# Reading a nanobody interface with a RelE/ParE family toxin

The starting design is a 117-residue nanobody that sits against a mostly helical face of its target, a bacterial RelE/ParE family toxin from a type II toxin-antitoxin system.

Target: MSYKIVTSANFKRKAKPLIKKYPSIKSELAVLGKEIAENPTQGTSLGQNCYKIRLAIRSKSTGKSGGARVITYVVTADEQVVLLTIYDKKNKANPESGELDQLLNDL

Starting design: QLQLVESGGGLVQAGGSLRLSCTASGSTGDMGWFRQGPGKEREFVAYIDGVGGNTYYADSVKGRFTISRDNAKNTLYLQMNSLKSEDTAVYYCAARPPGADFGAFVWGKGTRVTVSS

Predicted complex (target, then binder):
């Protein structure tokens, strides 16, 4: 049984600059999407059916890995996971106060 | 619905070569090869962008594997040279349909590659 993966407008907006900086993010998102579809509640719970998930980042030219965070929202009734936002972990550890509410309200 | 069919898997001696193919039933955007070894999670192998055709490789295969595509045939290829026993896995083709959300990849059923010593 597999959940459907969709992205929010905010996720698409935040992902664009990260993909430009770290092109490997596309392939990492492909693997993450498969994993989430099979296990929709993975990661650290943030409440409100939202989860924080680690995403590896690798530079094509250096081979080094970095980290990003993807915030998900699980809609059990629709068997759907919404990717709410993505950010570089070195810039913040968790969503800001009120950010989850705003991301969910903007859906 | 976009469908992907992999072929070209088989048994090969270490040091040998093998070419995998993946035929799509329609147009695709980004495409990639992924693999799952015994008892392991599925891992990235190689990826080609839908726009511009830029390629990306996992460190473990860089210099040995080459990804390419033939858009006229809707076919993705993986040329695998200098094969090692560690390359033994089921290899999966994945594609993001044009305009699809990130993470919304379609996956094939896989083709088995066994590298014997």
């Amino acid at each position: 049984m597999s959940y459907k993966i969709v992205t929010s407008a905010n996720f698409k907006r935040k992902a664009k600059p990260l993909i430009k900086k770290y092109p490997s993010i596309k392939s990492e998102l492909a693997v993450l999407g498969k994993e989430i579809a099979e296990n929709p509640t993975q990661g650290t719970s943030l409440g409100q059916n939202c989860y924080k998930i680690r995403l590896a980042i690798r530079s094509k030219s250096t081979g080094k890995s970095g980290g990003a965070r993807v915030i998900t929202y699980v809609v059990t009734a629709d068997e759907q996971v919404v990717l709410l936002t993505i950010y570089d972990k070195k810039n913040k550890a968790n969503p800001e106060s009120g950010e989850l509410d705003q991301l969910l309200n903007d859906l | 619905q976009l469908q992907l069919v992999e072929s070209g898997g088989g048994l090969v001696q270490a040091g040998g070569s093998l070419r995998l193919s993946c035929t799509a039933s329609g147009s695709t955007g980004d495409m990639g090869w992924f693999r799952q070894g015994p008892g392991k999670e599925r891992e990235f192998v190689a990826y080609i962008d839908g726009v511009g055709g830029n390629t990306y490789y996992a460190d473990s295969v860089k210099g040995r594997f080459t990804i390419s595509r033939d858009n006229a045939k809707n076919t993705l290829y993986l040329q695998m040279n200098s094969l090692k026993s560690e390359d033994t896995a089921v290899y999966y083709c994945a594609a993001r349909p044009p305009g699809a959300d990130f993470g919304a990849f379609v996956w094939g059923k896989g083709t088995r590659v066994t590298v014997s010593s």

Every structure and outcome here is predicted, and none is measured. Numbering is sequential along each chain and follows no antibody scheme.

The binder's F34, F44, Y47, F105 and W107 lie along the target helix bearing K26, S27, A30, V31 and K34. Binder D30 and D49 form salt bridges with target K26, while the loop carrying binder D101 and F102 reaches target T7, F11 and I19.

Each mutant is made from the current lead, initially the starting design, and compared with it.

## D101->K

Problem: Binder D101 hydrogen-bonds to target T7 and forms a salt bridge with K12. Would lysine here disrupt binding?

Solution: Yes, predicted binding suffers, and no reliable pose emerges. Lysine probably forfeits the hydrogen bonds and repels target K12.

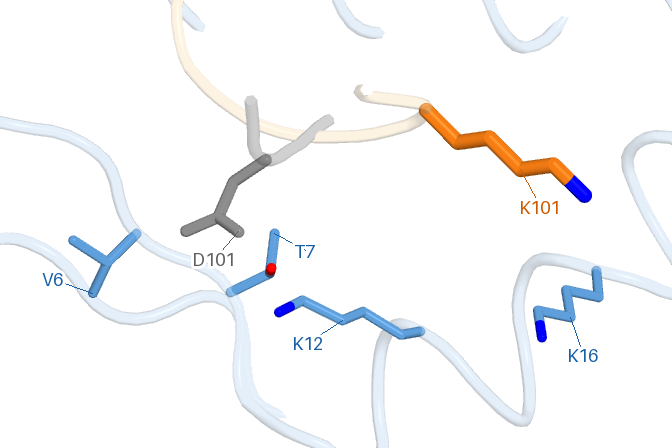
D101->K on the earlier pose near target T7 and K12, with the old side chain gray, the new one orange and target residues blue. Dashes in these pictures mark polar contacts in a single prediction; the text follows the consensus of the predictions, so the two can differ.

## G103->K

Problem: Binder G103 only grazes target I5, L29 and G33. Is the lysine mutant a stronger or weaker binder than the current lead?

Solution: Weaker, by prediction. Its placement is uncertain, perhaps because a long, charged side chain cannot fit beside these nonpolar residues.

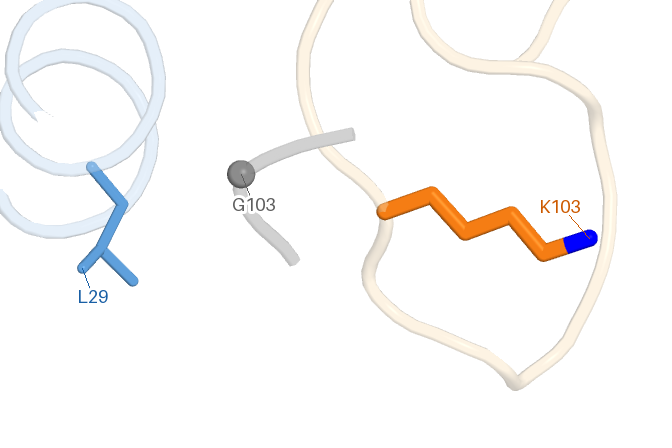
G103->K on the earlier pose, beside target L29.

## F102->A

Problem: Binder F102 rests against target F11, A15 and I19. Characterise the effect of alanine here.

Solution: Modelled binding is impaired, with no clear docking position. A lone methyl group likely leaves this hydrophobic patch uncovered.

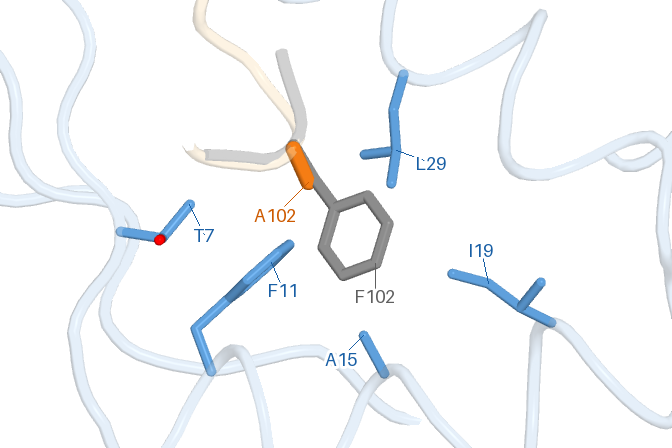
F102->A among target F11, A15, I19 and L29.

## D101->M

Problem: Binder D101 makes polar contacts with target T7 and K12. Does methionine make the association less stable?

Solution: Yes, the computed association is less stable and the pose unresolved. Methionine is neutral, so losing aspartate's interactions seems costly even without charge reversal.

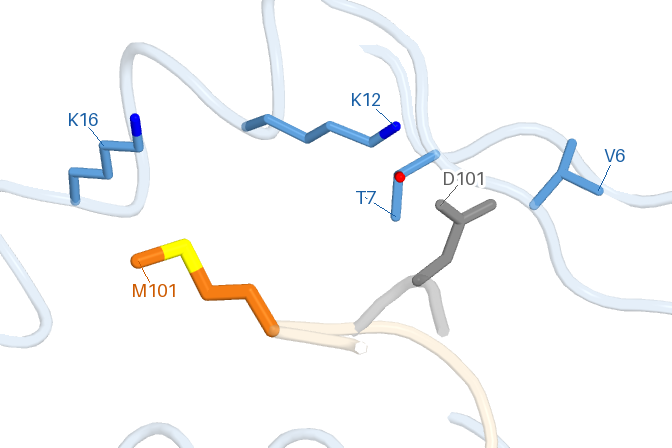
D101->M on the earlier pose, near target T7 and K12.

## F102->I

Problem: Isoleucine replaces the binder's F102 ring, which covers target F11, A15 and I19. Would this disrupt binding?

Solution: No, it enhances predicted binding, and this mutant becomes the current lead. I102 contacts target I19, K26 and L29, suggesting that a branched hydrophobic side chain fits that side of the patch well.

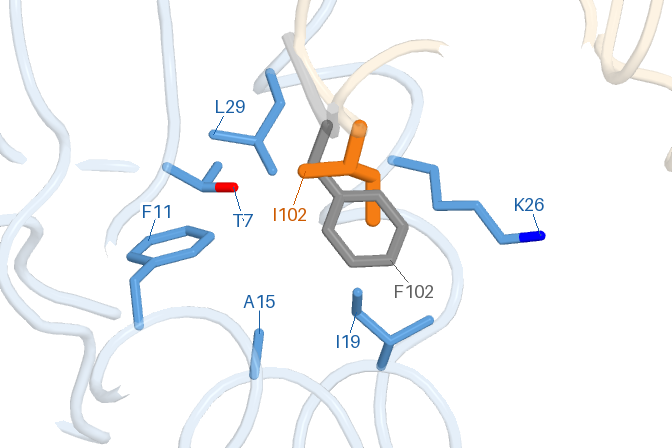
F102->I among target F11, I19, K26 and L29.

## Y56->W

Problem: Binder Y56 lies against target P23 and K60. Does tryptophan give a stronger or weaker binder?

Solution: Stronger in the model, so the change is carried forward. W56 touches target P23, S24 and K26 and hydrogen-bonds to S27. The broader ring apparently outweighs two losses: binder F34's contact with target S27, and binder D49's salt bridge with target K26.

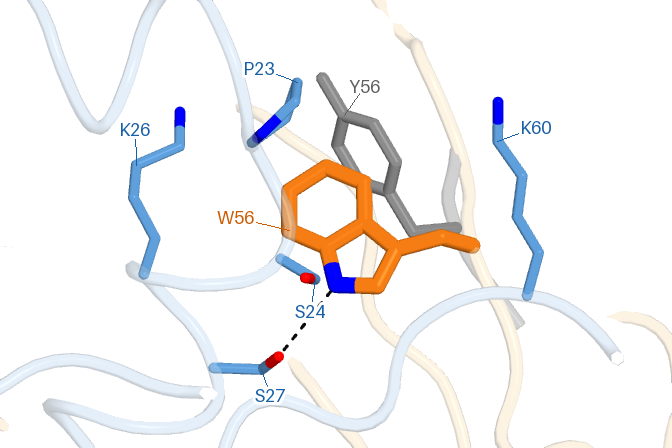
Y56->W beside target P23, S24, K26 and S27.

## Y47->S

Problem: Binder Y47 leans on target K26 and S27. Characterise the outcome with serine.

Solution: Predicted binding is severely impaired, and the binder cannot be placed with confidence. Serine is probably too short to replace the ring's packing.

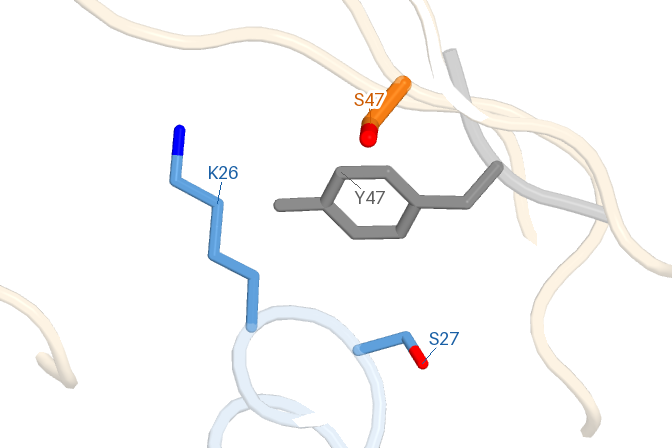
Y47->S beside target K26 and S27.

## D49->E

Problem: Binder D49 now makes only glancing contact with target K26. Does glutamate make the association less stable?

Solution: No, the modelled association becomes more stable, and the change joins the current lead. E49 restores the salt bridge to target K26, plausibly because it reaches one carbon further. Meanwhile, binder I102 loses touch with that lysine, and binder K62 approaches the like-charged target R58.

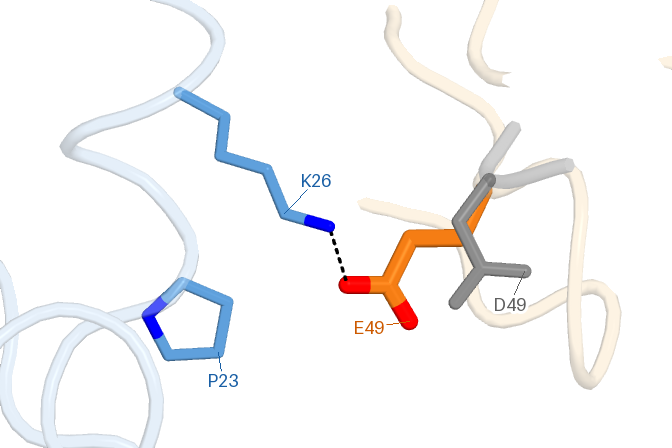
D49->E near target P23 and K26.

## I102->Y

Problem: Binder I102 nestles against target I19 and L29. Would tyrosine disrupt binding?

Solution: No, predicted binding looks about the same, and the current lead keeps isoleucine. Y102 retains both contacts and adds target F11, A15 and K26. The contacts do not explain why this wider coverage brings no gain.

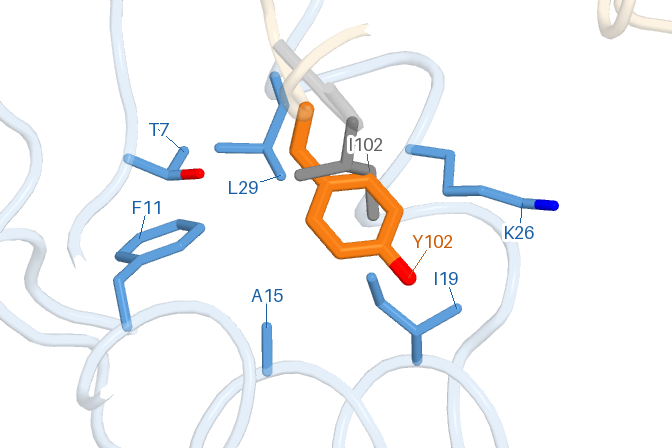
I102->Y among target F11, A15, I19, K26 and L29.

## Y47->L

Problem: Binder Y47 covers target K26 and S27. Is the leucine mutant stronger or weaker than the current lead?

Solution: It is predicted to be much weaker. L47 keeps only the K26 contact, and binder W56 loses its packing with target S24 and its hydrogen bond to S27. Binder K62 also moves away from target R58. Hydrophobicity alone seems insufficient, and tyrosine may help seat the tryptophan.

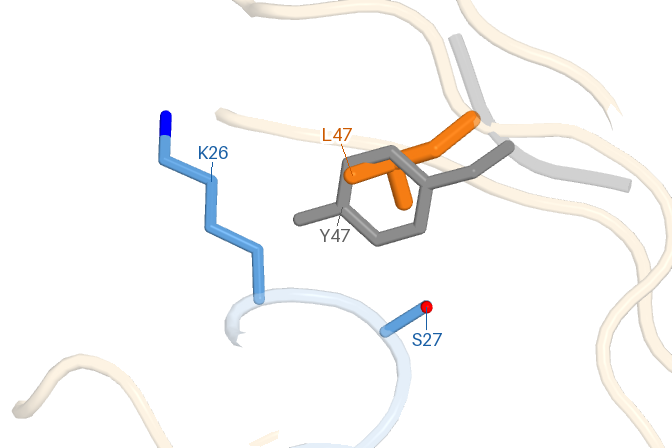
Y47->L beside target K26 and S27.

## I102->S

Problem: Binder I102 touches target I19 and L29. How does binding fare with serine?

Solution: Computed binding falls sharply, leaving no dependable pose. Like alanine, serine probably lacks the nonpolar bulk that isoleucine and the aromatic rings supply.

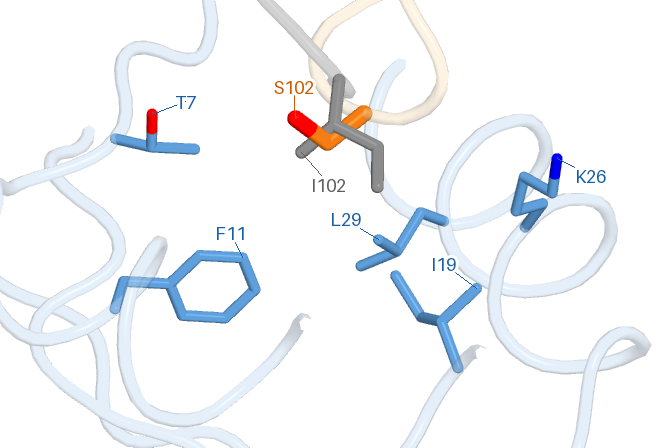
I102->S on the earlier pose, near target I19 and L29.

## D30->S

Problem: Binder D30 forms a salt bridge with target K26. Does serine destabilise the association?

Solution: Yes, the predicted association is far less stable, with an ill-defined pose. Serine cannot pair charges with the lysine, and binder E49 apparently cannot compensate.

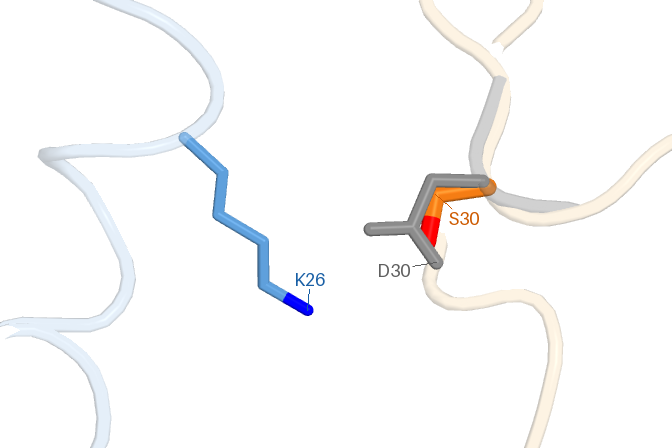
D30->S on the earlier pose, beside target K26.

## Y47->D

Problem: Binder Y47 presses against target K26 and S27. Would aspartate disrupt binding?

Solution: Yes, modelled binding is badly disrupted, and no convincing arrangement appears. Despite the nearby target lysine, an acid seems a poor substitute for the ring's broad surface.

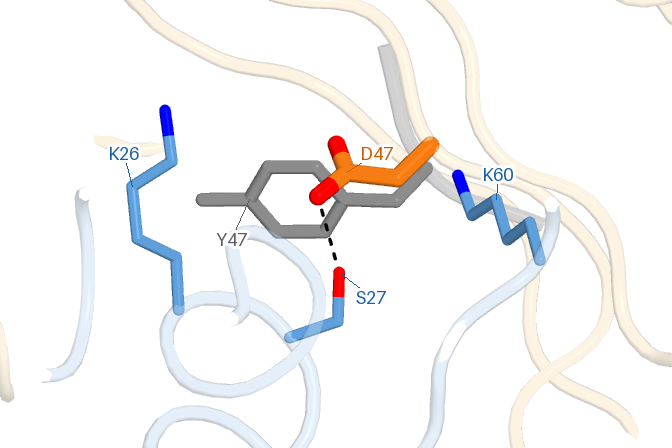
Y47->D near target K26, S27 and K60.

## D30->Y

Problem: Binder D30 pairs its charge with target K26. Does tyrosine make a stronger or weaker binder?

Solution: Far weaker, by prediction. The binder adopts a different pose, with Y30 against target E35. Taken with the serine mutant, this suggests that the acid helps hold the original orientation.

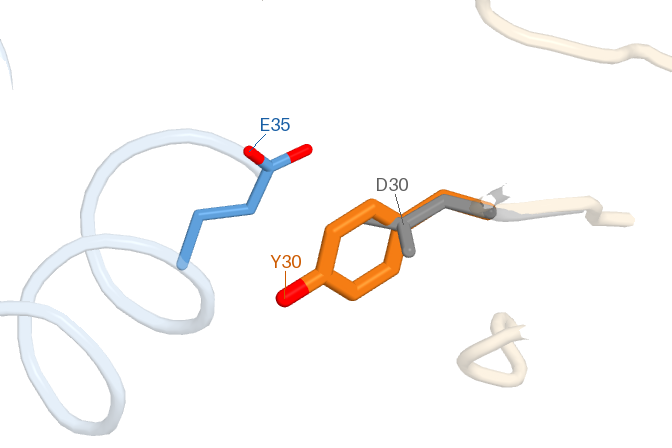
D30->Y near target E35, with the earlier binder laid onto the mutant's pose.

## F105->R

Problem: Binder F105 sits on target A30. Characterise the effect of arginine.

Solution: Predicted binding is greatly impaired. In a changed pose, R105 hydrogen-bonds to the backbone of target R58, K60 and T62. A charged group likely suits the nonpolar alanine poorly, and new bonds elsewhere do not appear to repay the loss.

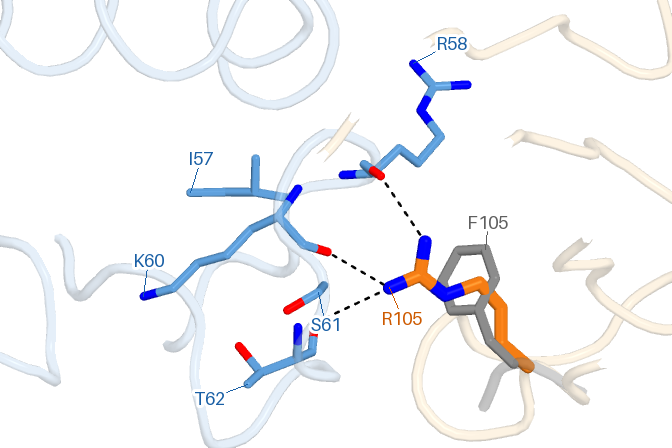
F105->R near target R58, K60 and T62, with the earlier binder laid onto the mutant's pose.

## D101->F

Problem: In the current lead, binder D101 rests on target T7 and hydrogen-bonds to its backbone and side chain. Does phenylalanine make the association less stable?

Solution: Yes, computed stability drops steeply, and the docking is uncertain. The ring offers packing surface but presumably cannot replace those hydrogen bonds.

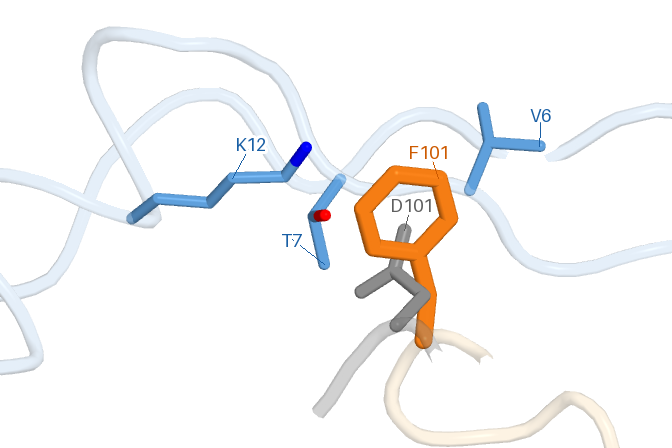
D101->F near target V6, T7 and K12.

## W56->E

Problem: Binder W56 spans target P23, S24, K26 and S27, hydrogen-bonding to S27. Would glutamate disrupt binding?

Solution: Yes, expected binding weakens. E56 touches target S24 and forms a salt bridge with target R58. Binder F44 also gains contact with that arginine, but binder D59 loses its bridge to it. The mutant seems to trade one salt bridge for another while giving up aromatic packing.

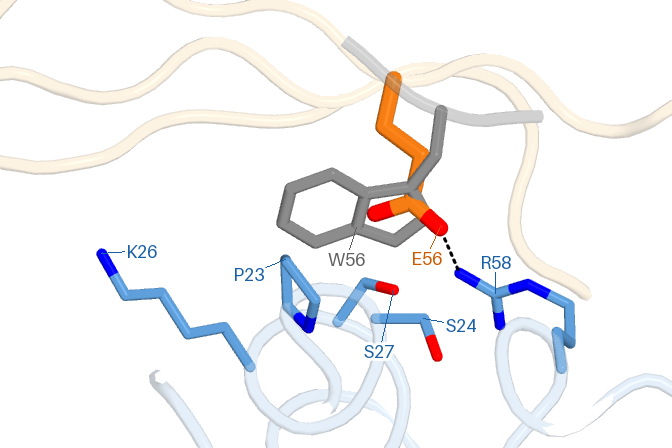
W56->E among target P23, S24, S27 and R58.

## D101->Q

Problem: Binder D101 hydrogen-bonds to the backbone and side chain of target T7. Is the glutamine mutant a stronger or weaker binder?

Solution: Much weaker in the model, with no trustworthy pose. Glutamine can form hydrogen bonds, so aspartate's shorter reach, its charge or both probably matter.

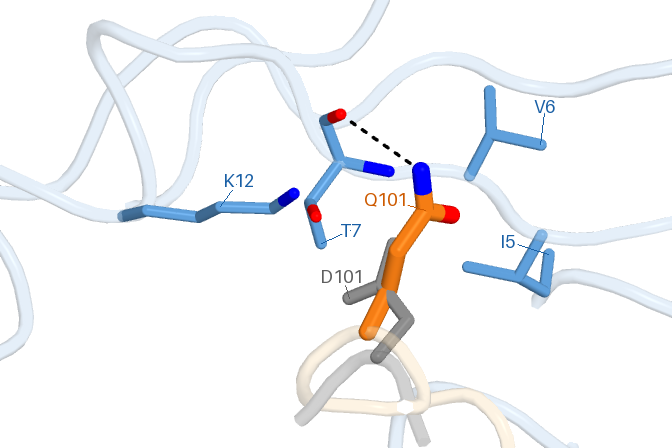
D101->Q near target I5, V6, T7 and K12.

## What this target wants from a binder

The best design in the series carries D49->E, Y56->W and F102->I. Its predicted binding is far better than the starting design's, and its interface is modelled with moderate confidence.

Final design: QLQLVESGGGLVQAGGSLRLSCTASGSTGDMGWFRQGPGKEREFVAYIEGVGGNTWYADSVKGRFTISRDNAKNTLYLQMNSLKSEDTAVYYCAARPPGADIGAFVWGKGTRVTVSS

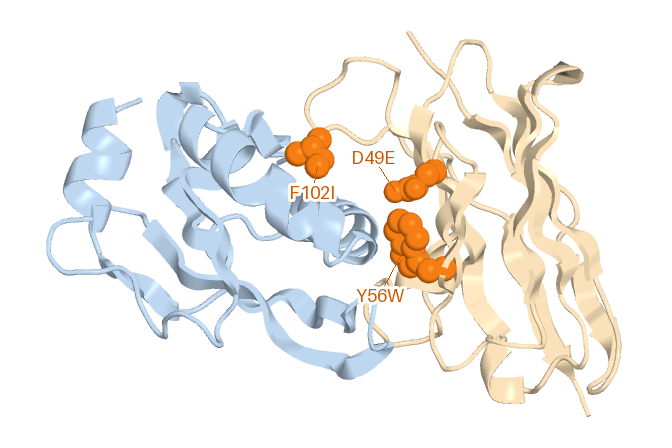
The whole final complex, with the target pale blue, the binder pale orange and side chains that differ from the start as orange spheres.

The predictions favor precisely placed acids on the binder: aspartate at 30 and glutamate at 49 to pair with target K26, and aspartate at 101 to hydrogen-bond with target T7.

They also favor aromatic rings along the target helix: tyrosine at 47 over target K26 and S27, tryptophan at 56 reaching from target P23 to S27, and phenylalanine at 105 on target A30. Binder position 102 calls for hydrophobic bulk against target I19 and L29, with isoleucine and tyrosine about equal.

The same predictions argue against small side chains at binder position 102, lysine in place of G103, charges in place of those rings, and giving up D30, Y47 or D101.